# Fitting a nanobody to a surface of exposed strands

A site built largely from β-strands poses a mixed chemical problem. Nonpolar side chains sit beside charged ones and backbone groups, and a binder has to cover the former without denying the latter their hydrogen bonds. Here the site belongs to a gamma-butyrobetaine hydroxylase-like N-terminal domain-containing protein from an Acidobacteriota bacterium.

Target: MKPARIEIFPSGELGIVWEDGHESFYPGKDLRCQCRCALCVDEATGRKILDDARVPGDVRPARADPVGNYGINIAFSDGHSTGIYANRWLREHCPCGGPH

Starting nanobody: DVQLVESGGGLVQAGGSLRLSCAASGFSISNYAMYWGRQAPGKGREWVSGIMPKGGQTAYASSVKGRFTISRDNAKNTLYLQMNNLKPEDTALYYCVKSKDDGSYLISTDDDLYYWGQGTQVTVSS

A model of the two together, with the target as the first chain:
């Protein structure tokens, strides 16, 4: 399932309209704290390196760019831009609490 | 030709209510996130609220949360802002705002990718 439209809300949320018409809405700090790039997660051990308490409370997505056909790279207002979020991961972790 | 025309502003006493409307033409709002913004005298533009294309997800600036309600009627191509318990600090020119249309597999990345309407004045007296 691929994103059809991605919205960055000025209030700090990332919105996704999926090809099937579902809408997902992600708080920016939640996405930032779940980044799995090599700066945030130790690849050898799988241990989280990122300290959530050091992430600014007002952190927000600043840019989202497609990566191949499988994901998006999200750059954040704190200068962090190395995270790639798989489309499948984003769909599976939709915070809406309702059916997908 | 995209047009966003706001209405429903006016002079109201503190504690009062107003309902703003935004009539859109030249496009269907059902395909876009829509927003309200405002600009107080002598200040920069400030985001107020946003709503996803189907209306299931909304967001608000902390200064208005609990007092303002954004809604949309996609069949009428109209965006609304219900403003309750108004304060003098809410005095501003209020704008209807459209997210960018790119017509493709889109990743929106720039603040300058929004279209702003003409504005409707809201004045809240003490």
């Amino acid at each position: 399932m691929k994103p059809a439209r991605i919205e960055i809300f000025p209030s700090g949320e990332l919105g996704i309209v999926w090809e099937d018409g579902h809408e997902s809405f992600y708080p920016g700090k939640d996405l930032r704290c779940q980044c799995r790039c090599a700066l945030c997660v130790d690849e050898a051990t799988g241990r989280k390196i990122l300290d959530d308490a050091r992430v600014p409370g007002d952190v927000r997505p600043a840019r989202a760019d497609p990566v191949g056909n499988y994901g998006i790279n999200i750059a954040f207002s704190d200068g962090h831009s190395t995270g790639i979020y798989a489309n499948r991961w984003l769909r599976e972790h939709c915070p809406c609490g309702g059916p997908h | 030709d995209v047009q966003l025309v706001e209405s429903g502003g006016g002079l109201v006493q503190a504690g009062g209510s107003l309902r703003l409307s935004c009539a859109a033409s030249g496009f269907s709002i059902s395909n876009y996130a829509m927003y309200w913004g405002r600009q107080a005298p002598g200040k920069g533009r400030e985001w107020v609220s946003g709503i996803m294309p189907k209306g299931g997800q909304t967001a608000y600036a902390s200064s208005v949360k609990g007092r303002f309600t954004i809604s949309r009627d996609n069949a009428k191509n109209t965006l609304y802002l219900q403003m309750n318990n108004l304060k003098p600090e809410d005095t501003a020119l209020y704008y209807c705002v459209k997210s960018k249309d790119d017509g493709s597999y889109l990743i929106s990345t720039d603040d300058d990718l929004y279209y702003w309407g003409q504005g409707t004045q809201v004045t809240v007296s003490s």

Numbering runs sequentially along each chain, without an antibody scheme. All structures and binding effects are computed estimates that await experimental confirmation.

Initially, the binder's CDR1 loop meets target R5, E7, F9 and P10. CDR2 covers a patch including target F9, V17, E23 and F25, while CDR3 reaches target P3, I6 and P66. Every substitution is in the binder, and each variant is compared with the template, the best design so far.

## 1. M52V+S99E

Problem: Is the predicted effect of M52V+S99E on affinity positive, negative, or null?

Solution: Strongly negative, and no reliable complex emerges. In the template, M52 lies against target F9, G15, E23 and F25, a patch that valine may be too short to span. Glutamate at 99 could also repel target E7.

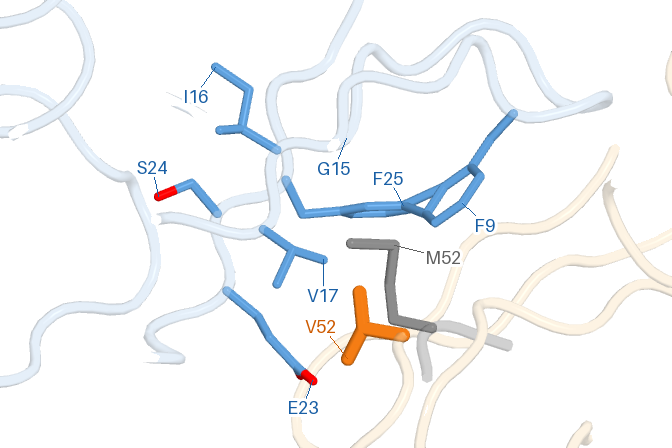
M52V near target F9, G15, E23 and F25, with the old side chain gray, the new one orange and target residues blue. Each close-up shows one of several predicted models, with close polar atoms joined by dashes; the text follows the consensus of the predictions, so the two can differ.

## 2. Y35R+G50D+G55S

Problem: What does Y35R+G50D+G55S do to the modelled strength of the complex?

Solution: Weakens it greatly, leaving the binder's placement uncertain. Template Y35 rests on target F9 and P10, and binder G50 grazes that same phenylalanine. Burying new charges against such nonpolar surface is a plausible cost.

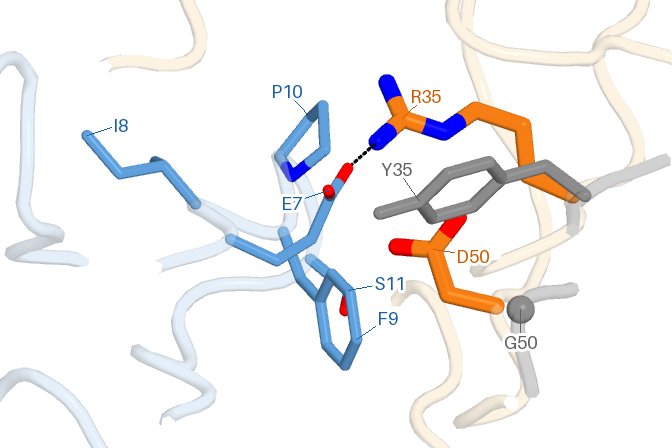
Y35R and G50D beside target E7, F9 and P10.

## 3. S99R+L106P+I107V

Problem: If the template acquires S99R+L106P+I107V, which way is binding expected to move?

Solution: Upward, and this variant becomes the template. L106 has no steady partner, whereas P106 meets target R63 and D65. V107 keeps the contact with target I6, adds target I8 and pairs its backbone with target A64. Binder T109 likewise hydrogen-bonds to target A62, while R99, like the serine, only brushes target E7. Together, the substitutions may shape CDR3 to lie along a target strand.

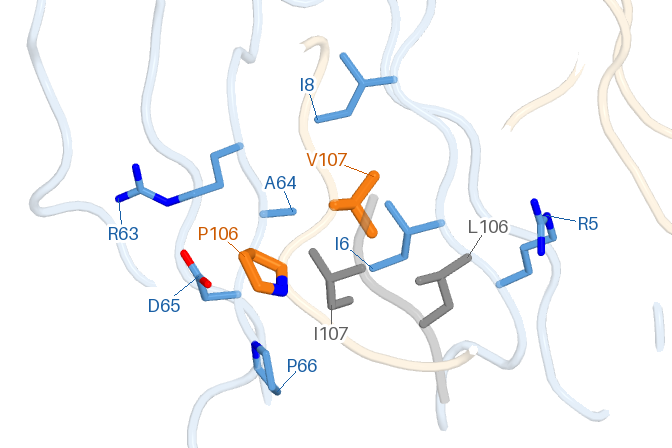
I107V and L106P with target I6, I8, R63, A64 and D65.

## 4. Y35V+K54G+R99I

Problem: Does Y35V+K54G+R99I leave predicted affinity intact?

Solution: No, it drops sharply. V35 still touches target F9 and P10, now joined by binder I99, but lacks the tyrosine's hydrogen bond to target E7. G54 gives up the lysine's bond to target G21 and its packing against target E23. The added nonpolar contact apparently cannot repay these losses.

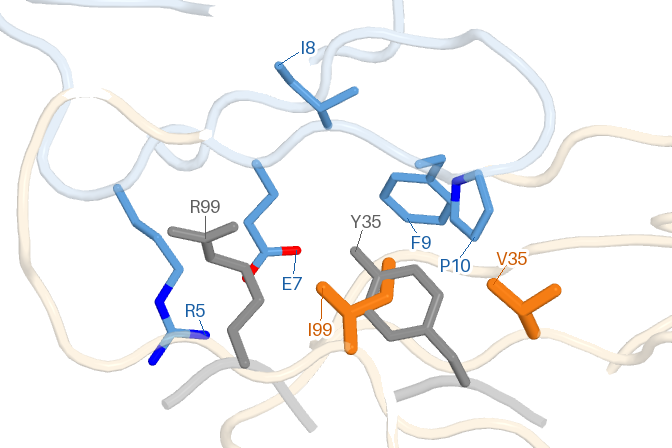
Y35V and R99I near target E7, F9 and P10.

## 5. P53F+Y105R

Problem: Is the computed effect of P53F+Y105R on affinity positive, negative, or null?

Solution: Roughly null, so the template stays. F53 retains the proline's contact with target V17 and adds target R5. R105 loses the tyrosine's hold on target I6, D65 and P66. Gain and loss may cancel, or both may matter little.

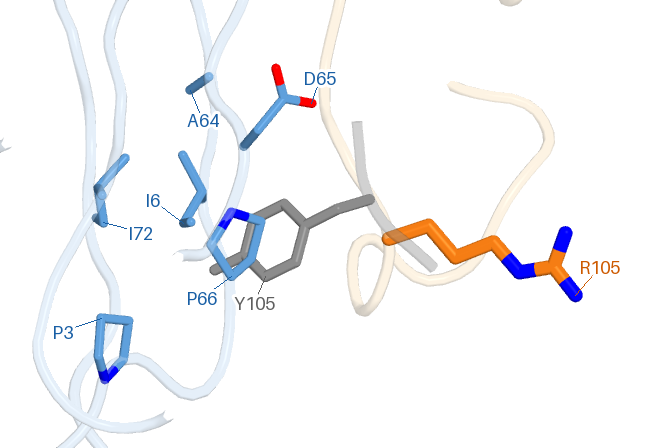
Y105R with target I6, D65 and P66.

## 6. Y35V+M52W+R99Y

Problem: What does Y35V+M52W+R99Y do to the predicted strength of the complex?

Solution: Weakens it severely, with no dependable binding geometry. Valine cannot supply Y35's hydrogen bond to target E7, and rigid tryptophan may not fit where M52 settles against target F9 and F25. The share due to R99Y is unknown.

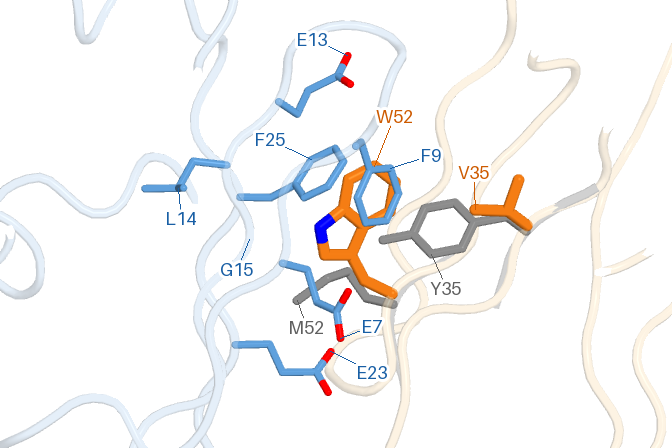
M52W and Y35V near target E7, F9 and F25, with the variant laid onto the template's pose.

## 7. I51W+Y105R

Problem: Suppose the template gains I51W+Y105R: where does modelled binding go?

Solution: Far downward, and the binder cannot be placed with confidence. Y105R is tolerated alongside P53F in variant 5, so suspicion falls on I51W. Since I51 only skims target F9, the bulky replacement may disturb the nanobody's own packing.

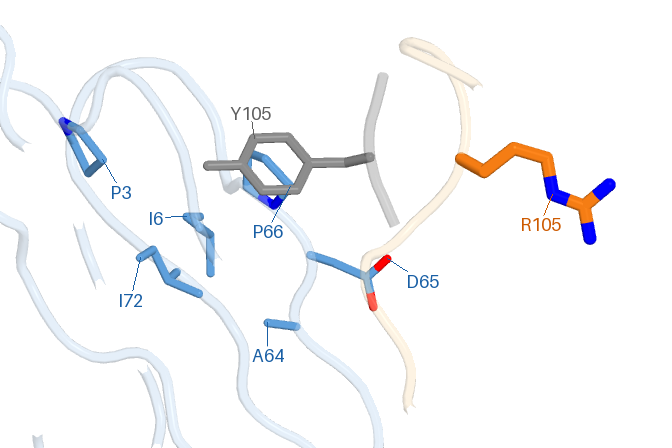
Y105R beside target P3, I6, D65 and P66.

## 8. S104A+Y105G

Problem: Does S104A+Y105G leave computed affinity unchanged?

Solution: No, it increases, and this becomes the template. Unlike the unengaged serine, A104 nestles against target P3, A4 and I6 and pairs its backbone with target A4. G105 surrenders the tyrosine's packing, but binder P106 now reaches target P66. Glycine may let the loop turn into a better fit, even though binder T109 loses its backbone bond to target A62.

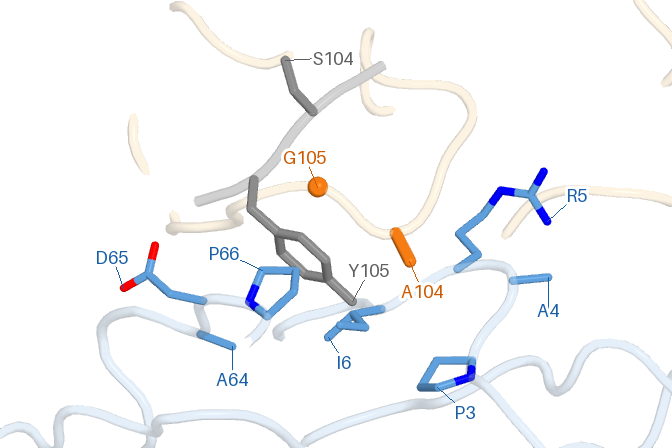
Y105G and S104A among target P3, A4, I6 and P66.

## 9. K54R+G55S+Q57R

Problem: Is the expected effect of K54R+G55S+Q57R on affinity positive, negative, or null?

Solution: Essentially null, and the template is kept. S55 gains hydrogen bonds to target E23, but R54 loses the lysine's packing there and its bond to target G21, perhaps an even trade. R57 leans on target F25 as the glutamine does.

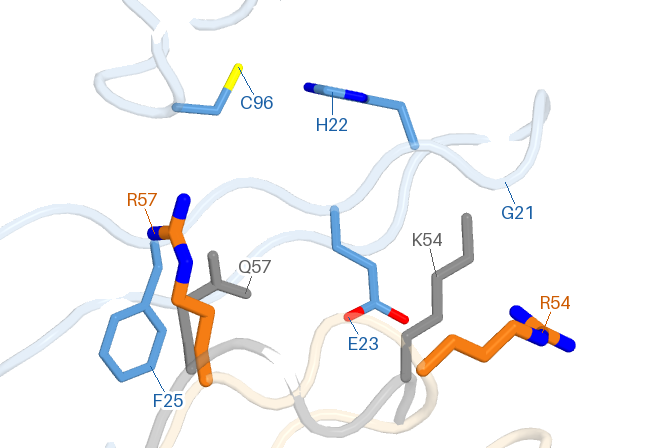
K54R and Q57R near target G21, E23 and F25.

## 10. K54R+R99L+S108D

Problem: What does K54R+R99L+S108D do to modelled binding strength?

Solution: Nothing notable, so it is set aside. R54 reproduces the lysine's contacts, and D108 stays against target R63. In the current template, R99 forms a salt bridge with target E7 and a hydrogen bond to the target I6 backbone. Leucine loses both, suggesting that they are dispensable here or compensated.

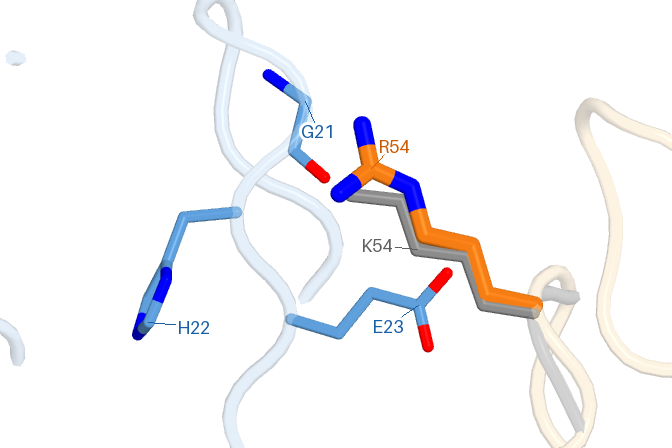
K54R beside target G21, H22 and E23.

## 11. P53R+Q57I+G103V

Problem: If the template acquires P53R+Q57I+G103V, which way is binding predicted to move?

Solution: Downward. R53 adds a salt bridge to target E23 and a hydrogen bond to target G21, I57 stays on target F25, and position 103 remains peripheral. However, binder N31, A33 and M52 lose contacts with target R5, F9 and F25, respectively. Those scattered losses may outweigh an attractive local charge pair.

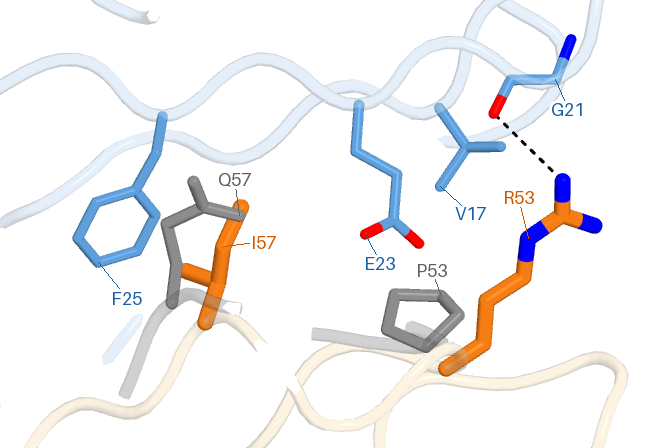
P53R and Q57I with target V17, G21, E23 and F25.

## 12. K54R+S108T

Problem: Does K54R+S108T leave predicted affinity intact?

Solution: Yes, it is about level, and the template stands. R54 keeps the contacts with target E23 while dropping the bond to target G21. T108 rests on target R63 as the serine does. Both substitutions conserve side-chain chemistry, which fits the flat result.

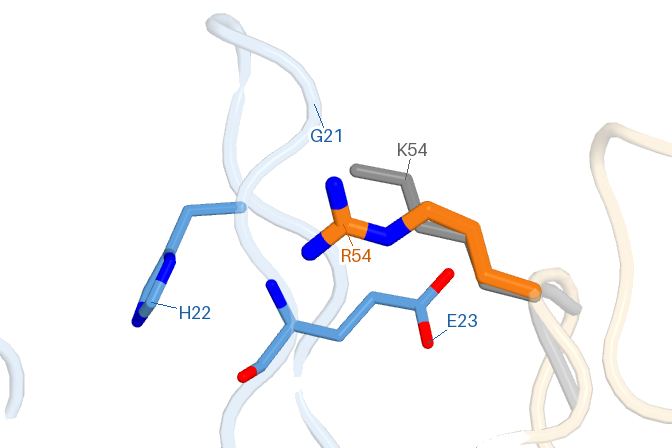
K54R with target G21, H22 and E23.

## 13. Y32Q+I51M+P53D

Problem: Is the modelled effect of Y32Q+I51M+P53D on affinity positive, negative, or null?

Solution: Negative. Q32 loses the aromatic packing against target R5, while position 51 stays marginal. D53 forms a salt bridge with target R5 but also sits near target E23, where like charges probably repel. Binder K54 loses its bond to target G21 as well.

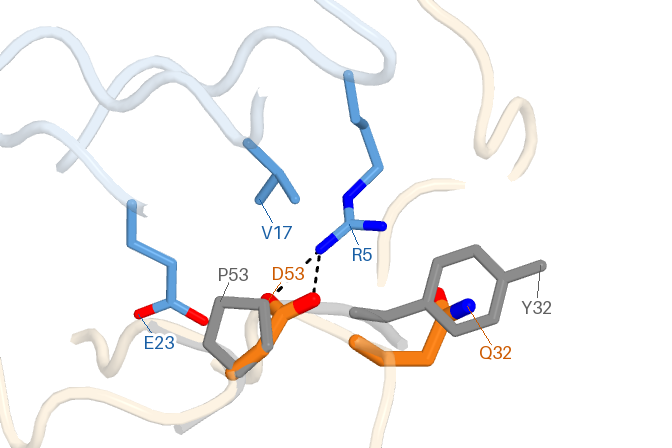
P53D and Y32Q near target R5, V17 and E23.

## 14. S108T+T109L+L113D

Problem: What does S108T+T109L+L113D do to the computed strength of the complex?

Solution: Strengthens it, making this the template. The contacts do not explain why: positions 108 and 109 still meet target R63 and I8, respectively, and 113 has no lasting partner before or after. Leucine may suit the nonpolar target I8 better than threonine, but no variant isolates it.

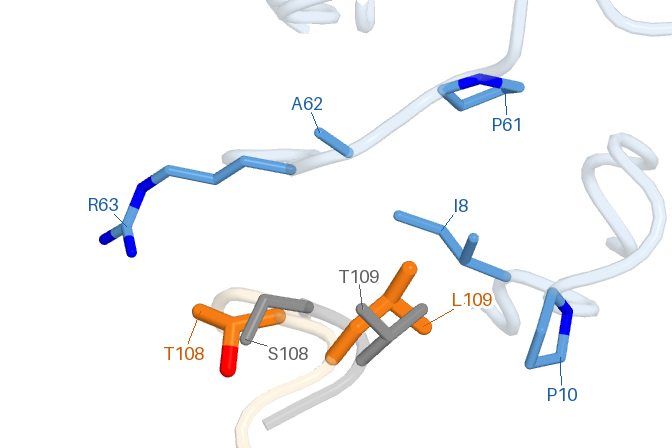
T109L and S108T beside target I8, A62 and R63.

## 15. T58S+R99L+V107G

Problem: Suppose the template gains T58S+R99L+V107G: where does predicted binding go?

Solution: Downward. G107 loses the valine's packing on target I6 and I8 and its backbone bond to target A64. L99 forfeits the arginine's polar contacts, and position 58 remains at the fringe. Because variant 10 tolerates R99L, V107G is the likelier cause.

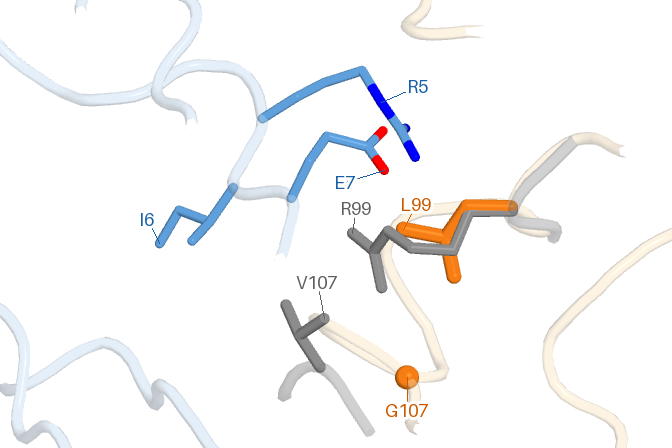
V107G and R99L with target R5, I6 and E7, the old binder laid onto the new pose.

## 16. K54R+G105P

Problem: Does K54R+G105P leave modelled affinity intact?

Solution: No, it falls steeply. R54 preserves the lysine's contacts and appears in several neutral variants, which points toward G105P. Proline adds packing on target I6 and P66, and CDR3 gains backbone bonds, but binder R99 loses its bonds to target I6 and E7, and binder A104 leaves target P3. The ring may force a less favorable loop shape.

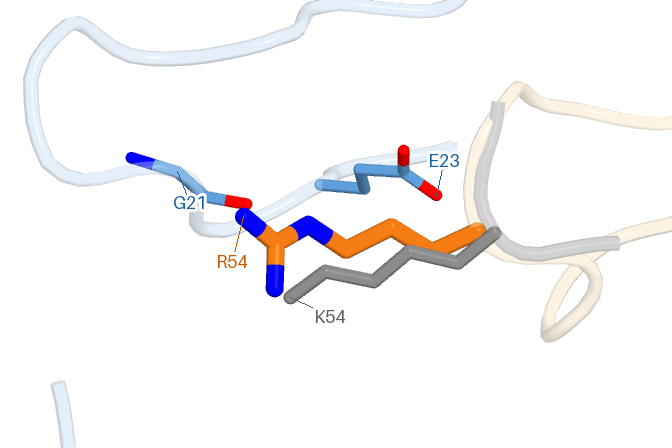
K54R near target G21 and E23.

## 17. P53H+D102Y+Y114L

Problem: Is the predicted effect of P53H+D102Y+Y114L on affinity positive, negative, or null?

Solution: Strongly negative. H53 gains a hydrogen bond to target E23, Y102 engages target R5 and E7, and L114 loses a faint contact with target I8. Meanwhile the binder shifts, so its Y32 and A33 no longer lie against target R5 and F9. The new contacts seem to come at the expense of established ones.

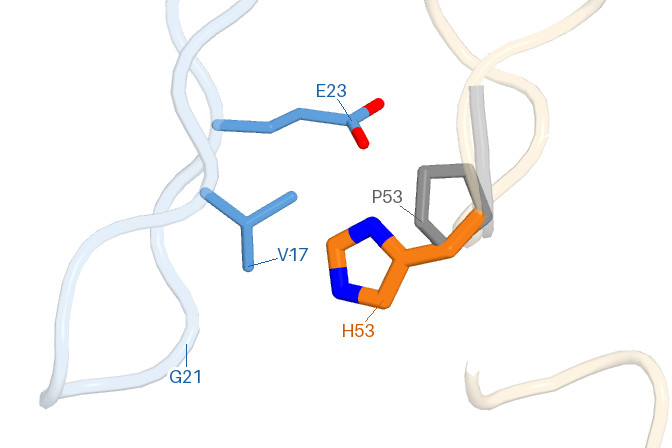
P53H beside target V17, G21 and E23.

## 18. I51L+P53A+T108Y

Problem: What does I51L+P53A+T108Y do to expected binding strength?

Solution: Weakens it. Y108 adds packing and a hydrogen bond with target D65, and position 51 stays marginal. A53 bonds through its backbone to target E23 but lacks the proline's packing on target V17 and E23. That loss, with the broken salt bridge between binder R99 and target E7, may outweigh the gains.

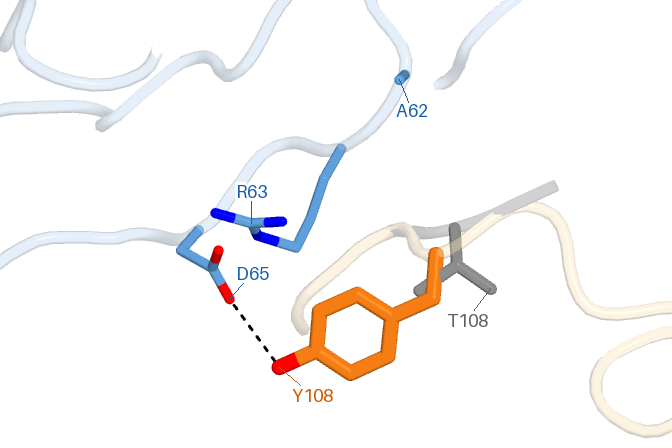
T108Y near target A62, R63 and D65.

## What this target wants from a binder

The best design is variant 14, carrying S99R+S104A+Y105G+L106P+I107V+S108T+T109L+L113D, all in CDR3. It is predicted to bind far better than the start, with a confidently modelled interface.

Final nanobody: DVQLVESGGGLVQAGGSLRLSCAASGFSISNYAMYWGRQAPGKGREWVSGIMPKGGQTAYASSVKGRFTISRDNAKNTLYLQMNNLKPEDTALYYCVKRKDDGAGPVTLDDDDYYWGQGTQVTVSS

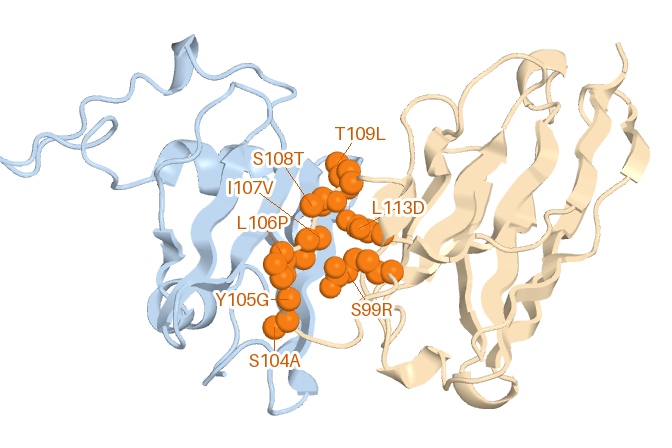
The final complex, with the target pale blue, the binder pale orange and side chains that differ from the start as orange spheres.

The predictions favor keeping the original CDR1 and CDR2. Aromatic Y32 covers target R5, and Y35 combines packing on target F9 with a hydrogen bond to target E7. Flexible, nonpolar M52 spans target F9 and F25, P53 covers target V17, and either lysine or arginine at 54 suits target E23.

In CDR3, they favor compact side chains with backbone pairing: A104 against target A4 and V107 against target A64, linked by glycine and proline. Leucine at 109 lies on target I8. Arginine at 99 complements target E7 but appears replaceable, and position 108 accepts small polar residues.

They disfavor variants that put charge beside target F9, resize M52, place tryptophan at 51 or proline at 105, or strip the side chain from 107. Since the substitutions come in groups, each of these assignments is an inference. Across the variants, a new hydrogen bond or salt bridge often fails to improve predicted binding when existing packing is lost with it.